The binder covers a patch of strands and adjoining loops on ribosomal protein S14 from Burkholderia. This surface is rich in arginine, and it also presents a tyrosine, a histidine, a proline and a few acidic side chains. The binder is an antibody Fv made of heavy-chain (HC) and light-chain (LC) variable domains, each numbered sequentially rather than by an antibody scheme.

Target sequence: MNAHVQVLERSERLLVVRWVEPGRAHFGEQHWKPGRARHPGVCVLSGVQIAYGDEVFRPSGRPTPRNARAMILAVALDGADRARGSGA

Starting design: VH: QVQLVQSGAEVKKPGASVKVSCKAFGYTFTDYVMHWVRQAPGQGLEWVGWINLNIGKIKYAQKFQGRVTMTRDTSISTAYMELSRLRSDDTAVYYCARESWDPDRLDDIVWGQGTMVTVSS VL: DIQMTQSPSSVSASVGDRVTIACRASQDITEDLNWYQQRPGKAPQLLIYAAYKLKSGVPSRFSGSGSGTDFTLTINSLQPEDFATYYCQQVFSYADTFGGGTKLEIK

This is the structural model for those sequences.
């Protein structure tokens, strides 16, 4: 993944995320909401594998963002330093 | 071909427990999530919970916490839902439904035929 | 804790009519919404997933639209087999929730 991901603010119900994916997407303050992982994937913050049903934060908002399939594991936020996710 | 077959109707008294089974045919059981959904007579659909059939992770609807247990036996491709301390308002048809976790197959949803559970004194 | 408000609760219509059913989520669920059809005595069947995508084999007279909080199921030119109850379901949060249903009856 070639995106730089930074968590700017967090609460139980909201993340504010900066997302920079050169040539594809840029969000200065994107809102992510708590949800269920609908599919397996990789946490864009920690690189840890995600299983269906894991507790994640997912992008929200209209129109549907280009990074709508991105996920951050809720547990990754408890002890994580600033994201080393792809591109950082 | 792909099919979920549920156990037969049950009549129970208040305070008892019921265990409904859902046996899968025609696909790899552990590649899916199993949902349980109930419907009281003349009422809408009510989600009870889900189980990740591969790793056994569960989530229950809040109103059923402490009364419902979902399990599976992968050797016989069967999921179970047990509801304890039954009350008359637990009378409903209980459905199992599988969901694919493949993001390219979000339409791959299959329902069982339903199991009527009647709770009466 | 996402509430799904479905309206109307019932609709009386004739064969050939166009019917619109609404579903509103209490928070942004992106496009993580399914629509189901349920005939009496039968299990629900998926019609539409991802808010607007038809399941294979579903007639093109069915369509879904919306994103975020406001969603619509539209049935163009009703057929006799379309008289059933319809449910929306959000699949965004940890716990799935269904709308209360819309019963579509023959006039």
């Amino acid at each position: 993944m070639n995106a730089h991901v930074q968590v700017l603010e967090r609460s139980e119900r909201l993340l504010v995320v900066r997302w920079v994916e050169p040539g594809r997407a840029h969000f200065g303050e994107q809102h992510w909401k708590p949800g269920r992982a609908r599919h397996p994937g990789v946490c864009v913050l920690s690189g840890v594998q995600i299983a269906y049903g894991d507790e994640v934060f997912r992008p929200s908002g209209r129109p549907t963002p280009r990074n709508a399939r991105a996920m951050i594991l809720a547990v990754a936020l408890d002890g994580a330093d600033r994201a080393r996710g792809s591109g950082a | 071909q792909v099919q979920l077959v549920q156990s037969g109707a049950e009549v129970k008294k208040p305070g008892a427990s019921v265990k409904v089974s859902c046996k899968a045919f025609g696909y790899t059981f552990t590649d899916y999530v199993m949902h349980w959904v109930r419907q009281a007579p003349g009422q809408g659909l009510e989600w009870v919970g889900w189980i990740n059939l591969n790793i056994g992770k569960i989530k229950y609807a809040q109103k059923f916490q402490g009364r419902v247990t979902m399990t599976r036996d992968t050797s016989i491709s069967t999921a179970y839902m047990e509801l304890s301390r039954l009350r008359s308002d637990d009378t409903a048809v209980y459905y199992c439904a599988r969901e694919s976790w493949d993001p390219d197959r979000l339409d791959d949803i299959v329902w069982g035929q339903g199991t009527m559970v009647t709770v009466s004194s | 804790d996402i509430q799904m408000t479905q309206s109307p609760s019932s609709v009386s219509a004739s064969v050939g009519d166009r019917v619109t059913i609404a579903c509103r989520a209490s928070q942004d669920i992106t496009e993580d919404l399914n629509w189901y059809q349920q005939r009496p005595g039968k299990a629900p069947q998926l019609l539409i997933y991802a808010a607007y995508k038809l399941k294979s084999g579903v007639p093109s007279r069915f369509s879904g639209s919306g994103s975020g909080t406001d969603f619509t199921l539209t049935i163009n030119s009703l057929q006799p087999e379309d008289f059933a109850t319809y449910y929306c379901q959000q699949v965004f949060s940890y716990a799935d929730t269904f709308g209360g249903g819309t019963k579509l009856e023959i006039k």

In the starting design, HC V33, H35, W50, E99 and W101 gather around target Y52. Acidic side chains meet the arginines: HC E99 pairs with target R38, LC D32 with target R38 and R58, and LC D96 with target R36. All structures, and the direction of every change in binding, are computed and have not been checked by experiment.

## Design 1: HC 101

Changing W to L at position 101 of the HC is predicted to stabilize the complex relative to the starting design. The tryptophan lies against target P40 and Y52, and the leucine keeps both partners. A smaller aliphatic side chain therefore appears sufficient for this nonpolar patch, although the contacts do not show why it is preferred. This design becomes the current lead.

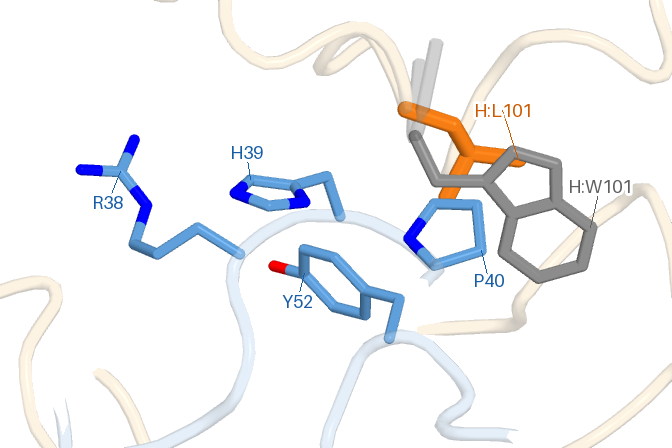
W to L at HC position 101, with the old side chain in gray, the new one in orange, and target R38, H39, P40 and Y52 in blue. These views use one predicted model apiece and draw its polar contacts as dashes; a bond that most other predictions lack is treated as absent in the text.

## Design 2: HC 50 and LC 32

Combining W to Y at HC position 50 with D to I at LC position 32 gives a large predicted loss. In the current lead, HC W50 rests against target Y52 and G53, and LC D32 forms salt bridges with target R38 and R58. The edited binder cannot be placed reliably, so its contacts are unknown. Removing a negative charge beside the arginines is a plausible cause, but the edits cannot be judged separately. Neither is kept.

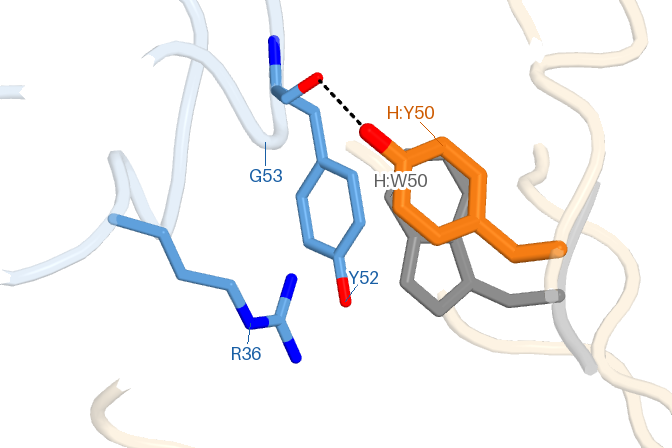
W to Y at HC position 50, shown with target R36, Y52 and G53.

## Design 3: LC 94 and 96

With Y to H at position 94 and D to E at position 96, both in the LC, the design comes out behind in the prediction. LC Y94 touches target E55, whereas the histidine lies against target R36 and G53 and hydrogen-bonds to the backbone of that glycine. The longer acid at LC 96 trades a salt bridge with target R36 for a hydrogen bond to target Y52. The lost charge pair may outweigh the new contacts, though neither edit is isolated. The current lead stands.

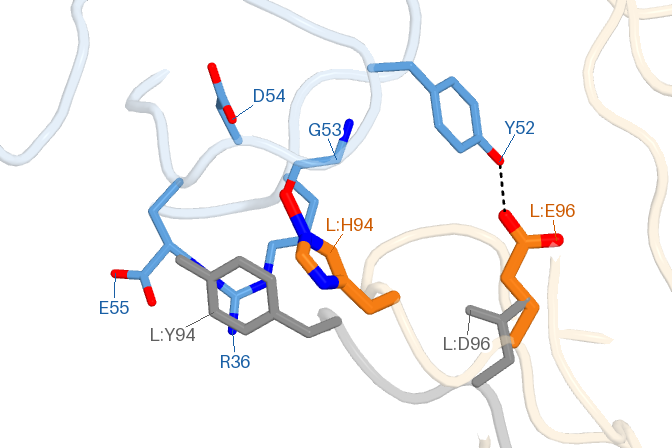
Y to H at LC position 94 and D to E at LC position 96, with target R36, Y52, G53, D54 and E55.

## Design 4: HC 33

The edit V to T at HC position 33 makes a far poorer predicted binder and is dropped. The valine sits against target Y52, and no dependable arrangement of the complex emerges with threonine. The two side chains are nearly the same shape, but threonine has a hydroxyl in place of a methyl, which suggests that this contact needs to be nonpolar.

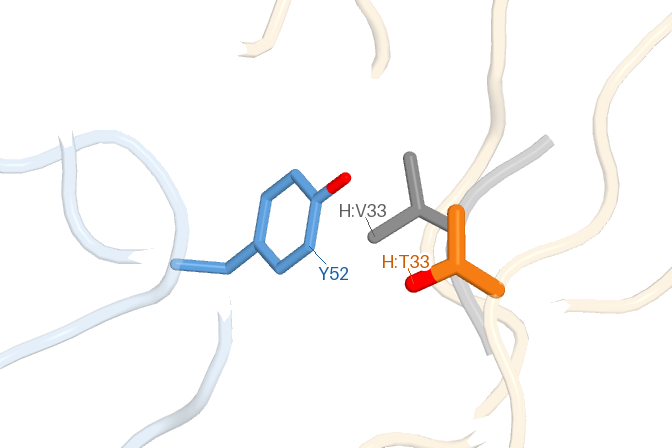
V to T at HC position 33, beside target Y52.

## Design 5: LC 91 and 96

Together, V to I at position 91 and D to Y at position 96 of the LC are predicted to destabilize the complex. The isoleucine touches target R38, as the valine does. The tyrosine gives up the aspartate's salt bridge with target R36 and finds no lasting partner. Target R36 also loses its bonds to HC E99 and the LC S93 backbone, and now lies against LC Y94 and near the positive HC K59. Poorer charge compensation is a likely explanation, although the isoleucine may contribute. Both edits are set aside.

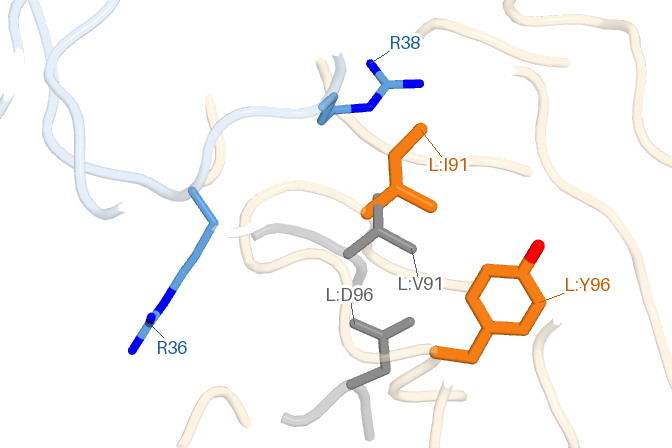
V to I at LC position 91 and D to Y at LC position 96, with target R36 and R38.

## Design 6: HC 103

Changing P to S at HC position 103 brings a predicted loss, so the proline stays. It lies against target H39 and R69, while serine keeps the histidine contact and hydrogen-bonds to the arginine. Proline restricts the backbone, and the new bond may not repay the cost of a more flexible CDR-H3 loop.

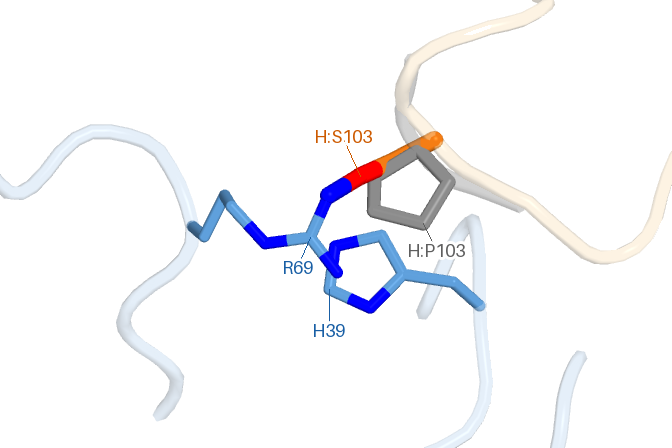
P to S at HC position 103, with target H39 and R69.

## Design 7: HC 50 and 52

The design carrying W to D at position 50 and N to D at position 52 of the HC comes out ahead in the prediction. At HC 50, the tryptophan's contact with target Y52 and G53 gives way to a hydrogen bond with that tyrosine. HC 52 only grazes target Y52, before and after. Elsewhere, HC K57 gains a hydrogen bond to the target Y52 backbone, and LC Y94 settles against target R36, which loses its bonds to HC E99 and LC S93.

Added negative charge may suit this arginine-rich surface, but neither edit can be credited alone. Both join HC L101 in the current lead.

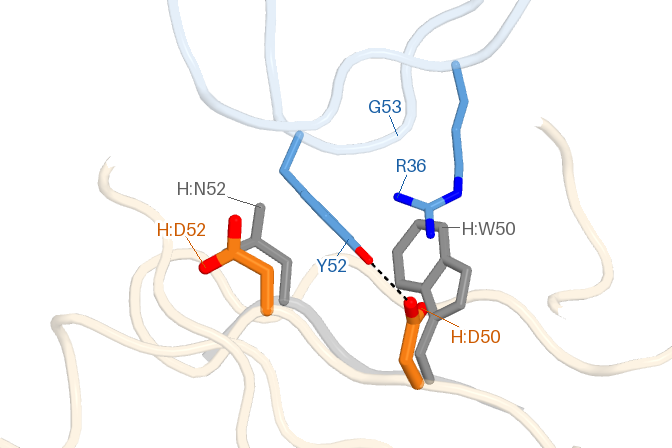
W to D at HC position 50 and N to D at HC position 52, with target R36, Y52 and G53.

## Design 8: LC 94

The edit Y to S at LC position 94 yields a poorer predicted binder. The tyrosine covers target R36 and G53, whereas the small serine touches target Y52. The salt bridges from LC D32 to target R38 and from LC D96 to target R36 disappear, and HC K59 comes close to the like-charged target R36. The ring may help hold the arginine near its acidic partner, and tyrosine is retained.

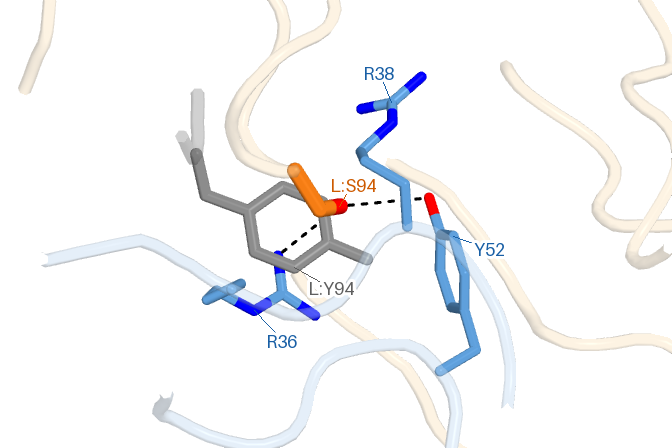
Y to S at LC position 94, with the old binder laid onto the new pose and target R36, R38 and Y52 drawn.

## Design 9: HC 103

With P to L at HC position 103, the design falls behind the current lead in the prediction and is not kept. Leucine touches target H39 and R69 just as proline does, so the contacts do not explain the result. As with serine, the loss of proline's backbone constraint is a possible reason.

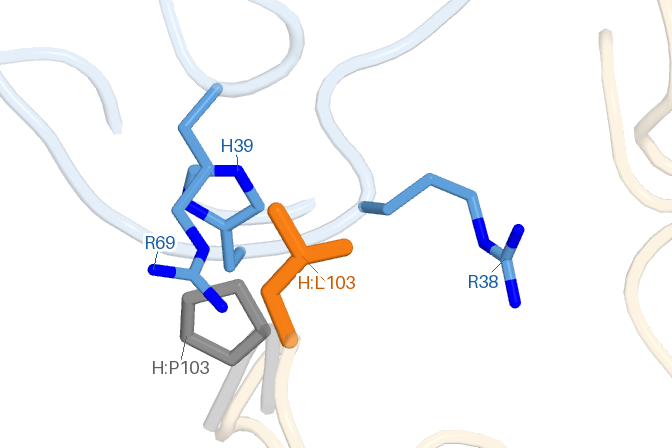
P to L at HC position 103, with target R38, H39 and R69.

## Design 10: HC 57

Changing K to R at HC position 57 gives a predicted gain. Arginine keeps the lysine's salt bridge with target D54 but not its hydrogen bond to the target Y52 backbone. Across the interface, LC D28 leaves target K33 for target R13, and the LC V91 backbone gains a hydrogen bond to target R38. HC D50 loses its bond to target Y52, and LC E31 no longer presses against target R62.

The broad guanidinium group may engage the aspartate in a geometry that suits the rest of the interface, though so many shifts leave the cause uncertain. The edit is carried into the current lead.

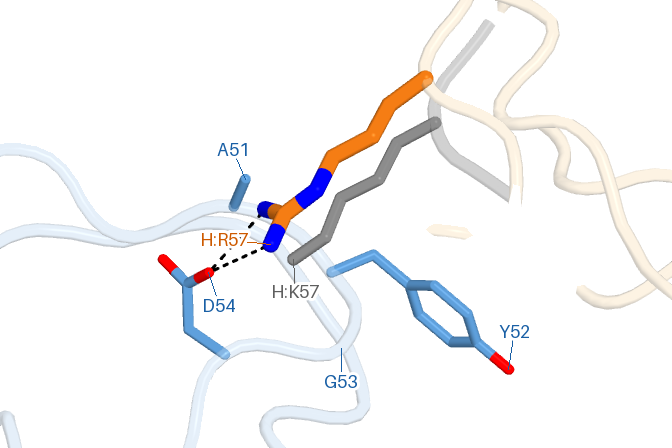
K to R at HC position 57, with target A51, Y52, G53 and D54.

## Design 11: LC 94

Made alongside HC R57, the edit Y to S at LC position 94 is predicted to destabilize the complex greatly. The ring's contacts with target R36 and G53 are replaced by a main-chain hydrogen bond with target R36 and a contact with target Y52. The binder shifts, HC D50 takes over from HC E99 at target Y52, and HC K59 again approaches target R36. Serine thus fares poorly in both backgrounds, which supports a role for the tyrosine in seating the binder. The current lead is unchanged.

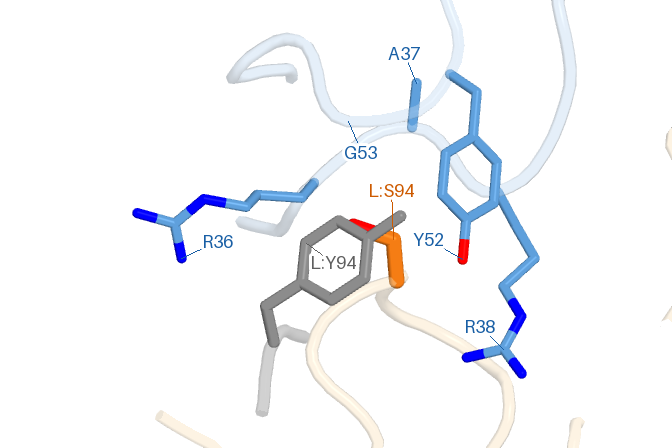
Y to S at LC position 94, with the old binder superimposed on the new pose beside target R36, A37, R38, Y52 and G53.

## Design 12: LC 52

The edit Y to N at LC position 52 produces a large predicted loss and is discarded. This CDR-L2 tyrosine lies against target R62, while the shorter asparagine makes no persistent contact. Farther away, HC D50 replaces HC E99 as a partner of target Y52, and the LC D28 backbone loses its hydrogen bond to target R13. An aromatic ring offers arginine a broad surface, and its removal may unsettle the interface beyond this edge.

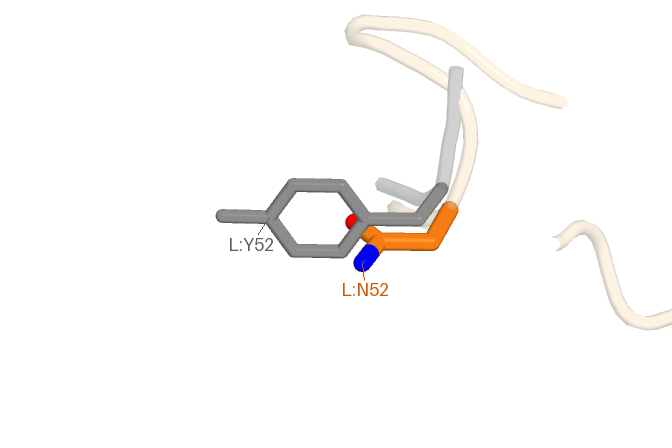
Y to N at LC position 52, with the old binder laid onto the new pose and no target residue close enough to be drawn.

## Design 13: HC 103

When P to L at HC position 103 is made with HC R57 present, the design comes out far behind in the prediction. Leucine still touches target H39 and R69, but the binder moves. HC E99 no longer lies against target Y52 and LC D28 leaves target R13, while LC T30 and E31 reach target S60 and T64, respectively. This fits the idea that proline sets a loop shape on which other contacts depend, and it stays in the current lead.

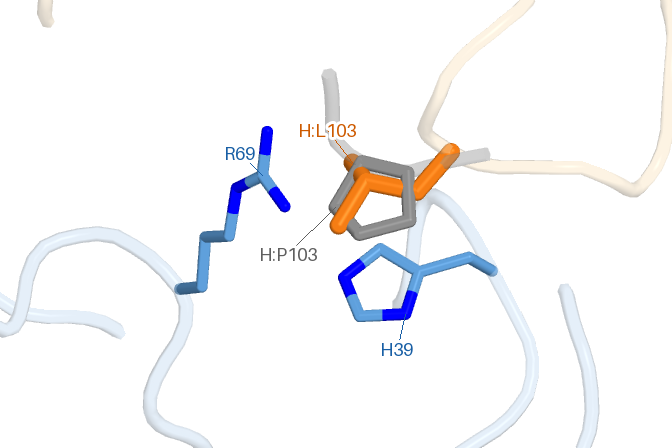
P to L at HC position 103, beside target H39 and R69.

## Design 14: HC 103

Changing P to H at HC position 103 makes a poorer predicted binder. Histidine keeps the contacts with target H39 and R69 and adds a hydrogen bond to the latter. LC F92 gains a main-chain bond with target R36, while LC D28 loses its bond to target R13. As with serine, extra hydrogen bonding apparently does not make up for the proline, and the edit is not adopted.

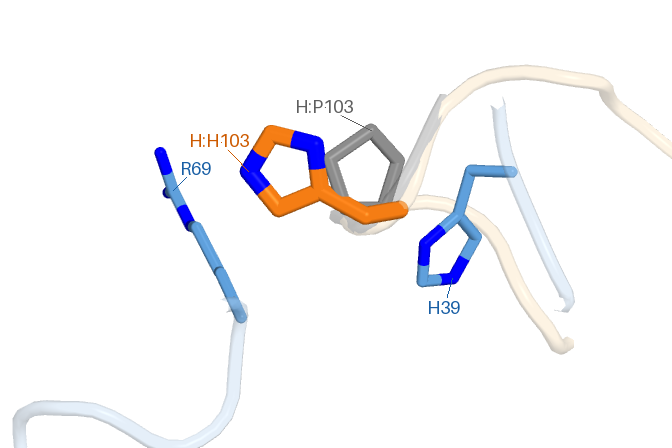
P to H at HC position 103, with target H39 and R69.

## Design 15: HC 55

The edit I to V at HC position 55 leads to a predicted loss, so isoleucine remains. It just brushes target A51, and the shorter valine has no consistent partner. Even this marginal nonpolar contact may help, though it is thin evidence for a cause.

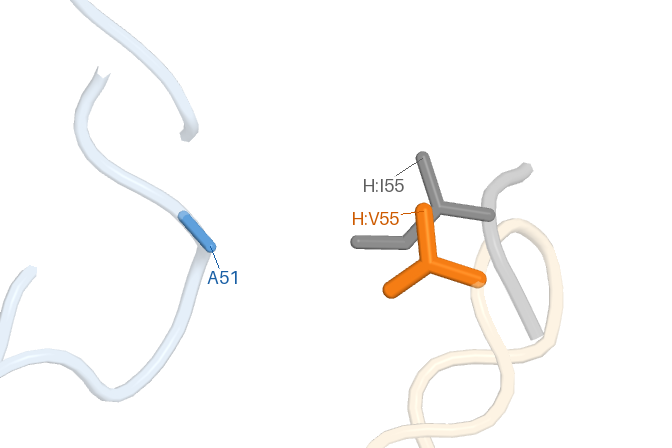
I to V at HC position 55, with target A51.

## Design 16: HC 57 and LC 32

Pairing R to F at HC position 57 with D to F at LC position 32 is predicted to destabilize the complex severely. The salt bridges from HC R57 to target D54 and from LC D32 to target R58 vanish, and the binder docks differently. HC F57 lies against target H39, P40 and Y52, and LC F32 against target P34 and G35. The charge pairs probably help orient the binder, although their separate shares are unknown. Neither edit is kept.

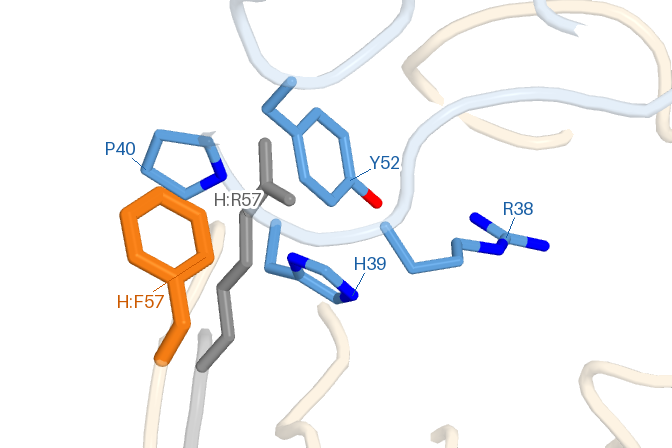
R to F at HC position 57, with the old binder laid onto the new pose and target R38, H39, P40 and Y52 drawn.

## The resulting design

Design 10 is the best overall and a far better predicted binder than the start. Its edits are all in the HC: W to D at position 50, N to D at position 52, K to R at position 57 and W to L at position 101.

Final design: VH: QVQLVQSGAEVKKPGASVKVSCKAFGYTFTDYVMHWVRQAPGQGLEWVGDIDLNIGRIKYAQKFQGRVTMTRDTSISTAYMELSRLRSDDTAVYYCARESLDPDRLDDIVWGQGTMVTVSS VL: DIQMTQSPSSVSASVGDRVTIACRASQDITEDLNWYQQRPGKAPQLLIYAAYKLKSGVPSRFSGSGSGTDFTLTINSLQPEDFATYYCQQVFSYADTFGGGTKLEIK

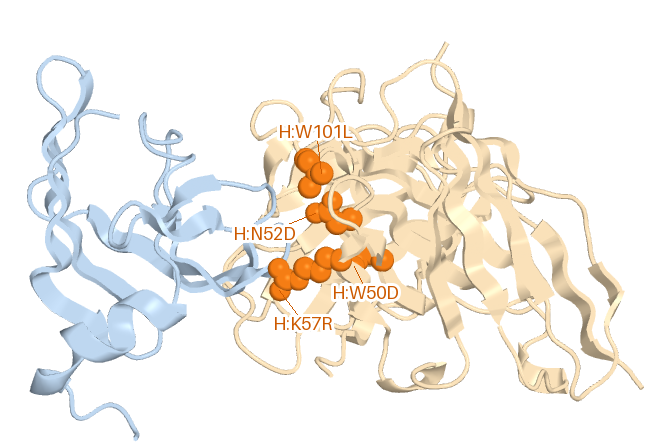
The whole final complex, with the target in pale blue, the binder in pale orange and the side chains that differ from the start as orange spheres.

## What the predictions favor

In this confidently modelled interface, target Y52 is held by nonpolar HC V33 and L101 and by hydrogen bonds from HC H35 and E99. The predictions favor leucine over tryptophan at HC 101, and aspartates at HC 50 and 52 taken as a pair.

Around this center they favor complementary charge. HC E99 and D104 meet target R38 and R69, while LC E31, D32 and D96 meet target R62, R58 and R36, respectively. Opposite target D54, arginine is preferred to lysine at HC 57. The predictions also favor tyrosines at LC 52 and 94, lying against target R62 and R36, along with proline at HC 103 and isoleucine at HC 55.

They disfavor a polar threonine at HC 33, small polar replacements for those LC tyrosines, and every tested substitute for HC P103, even those that add a hydrogen bond. Designs that alter LC D32 or D96 are also poorer predicted binders, although each carries another edit that may share the cost.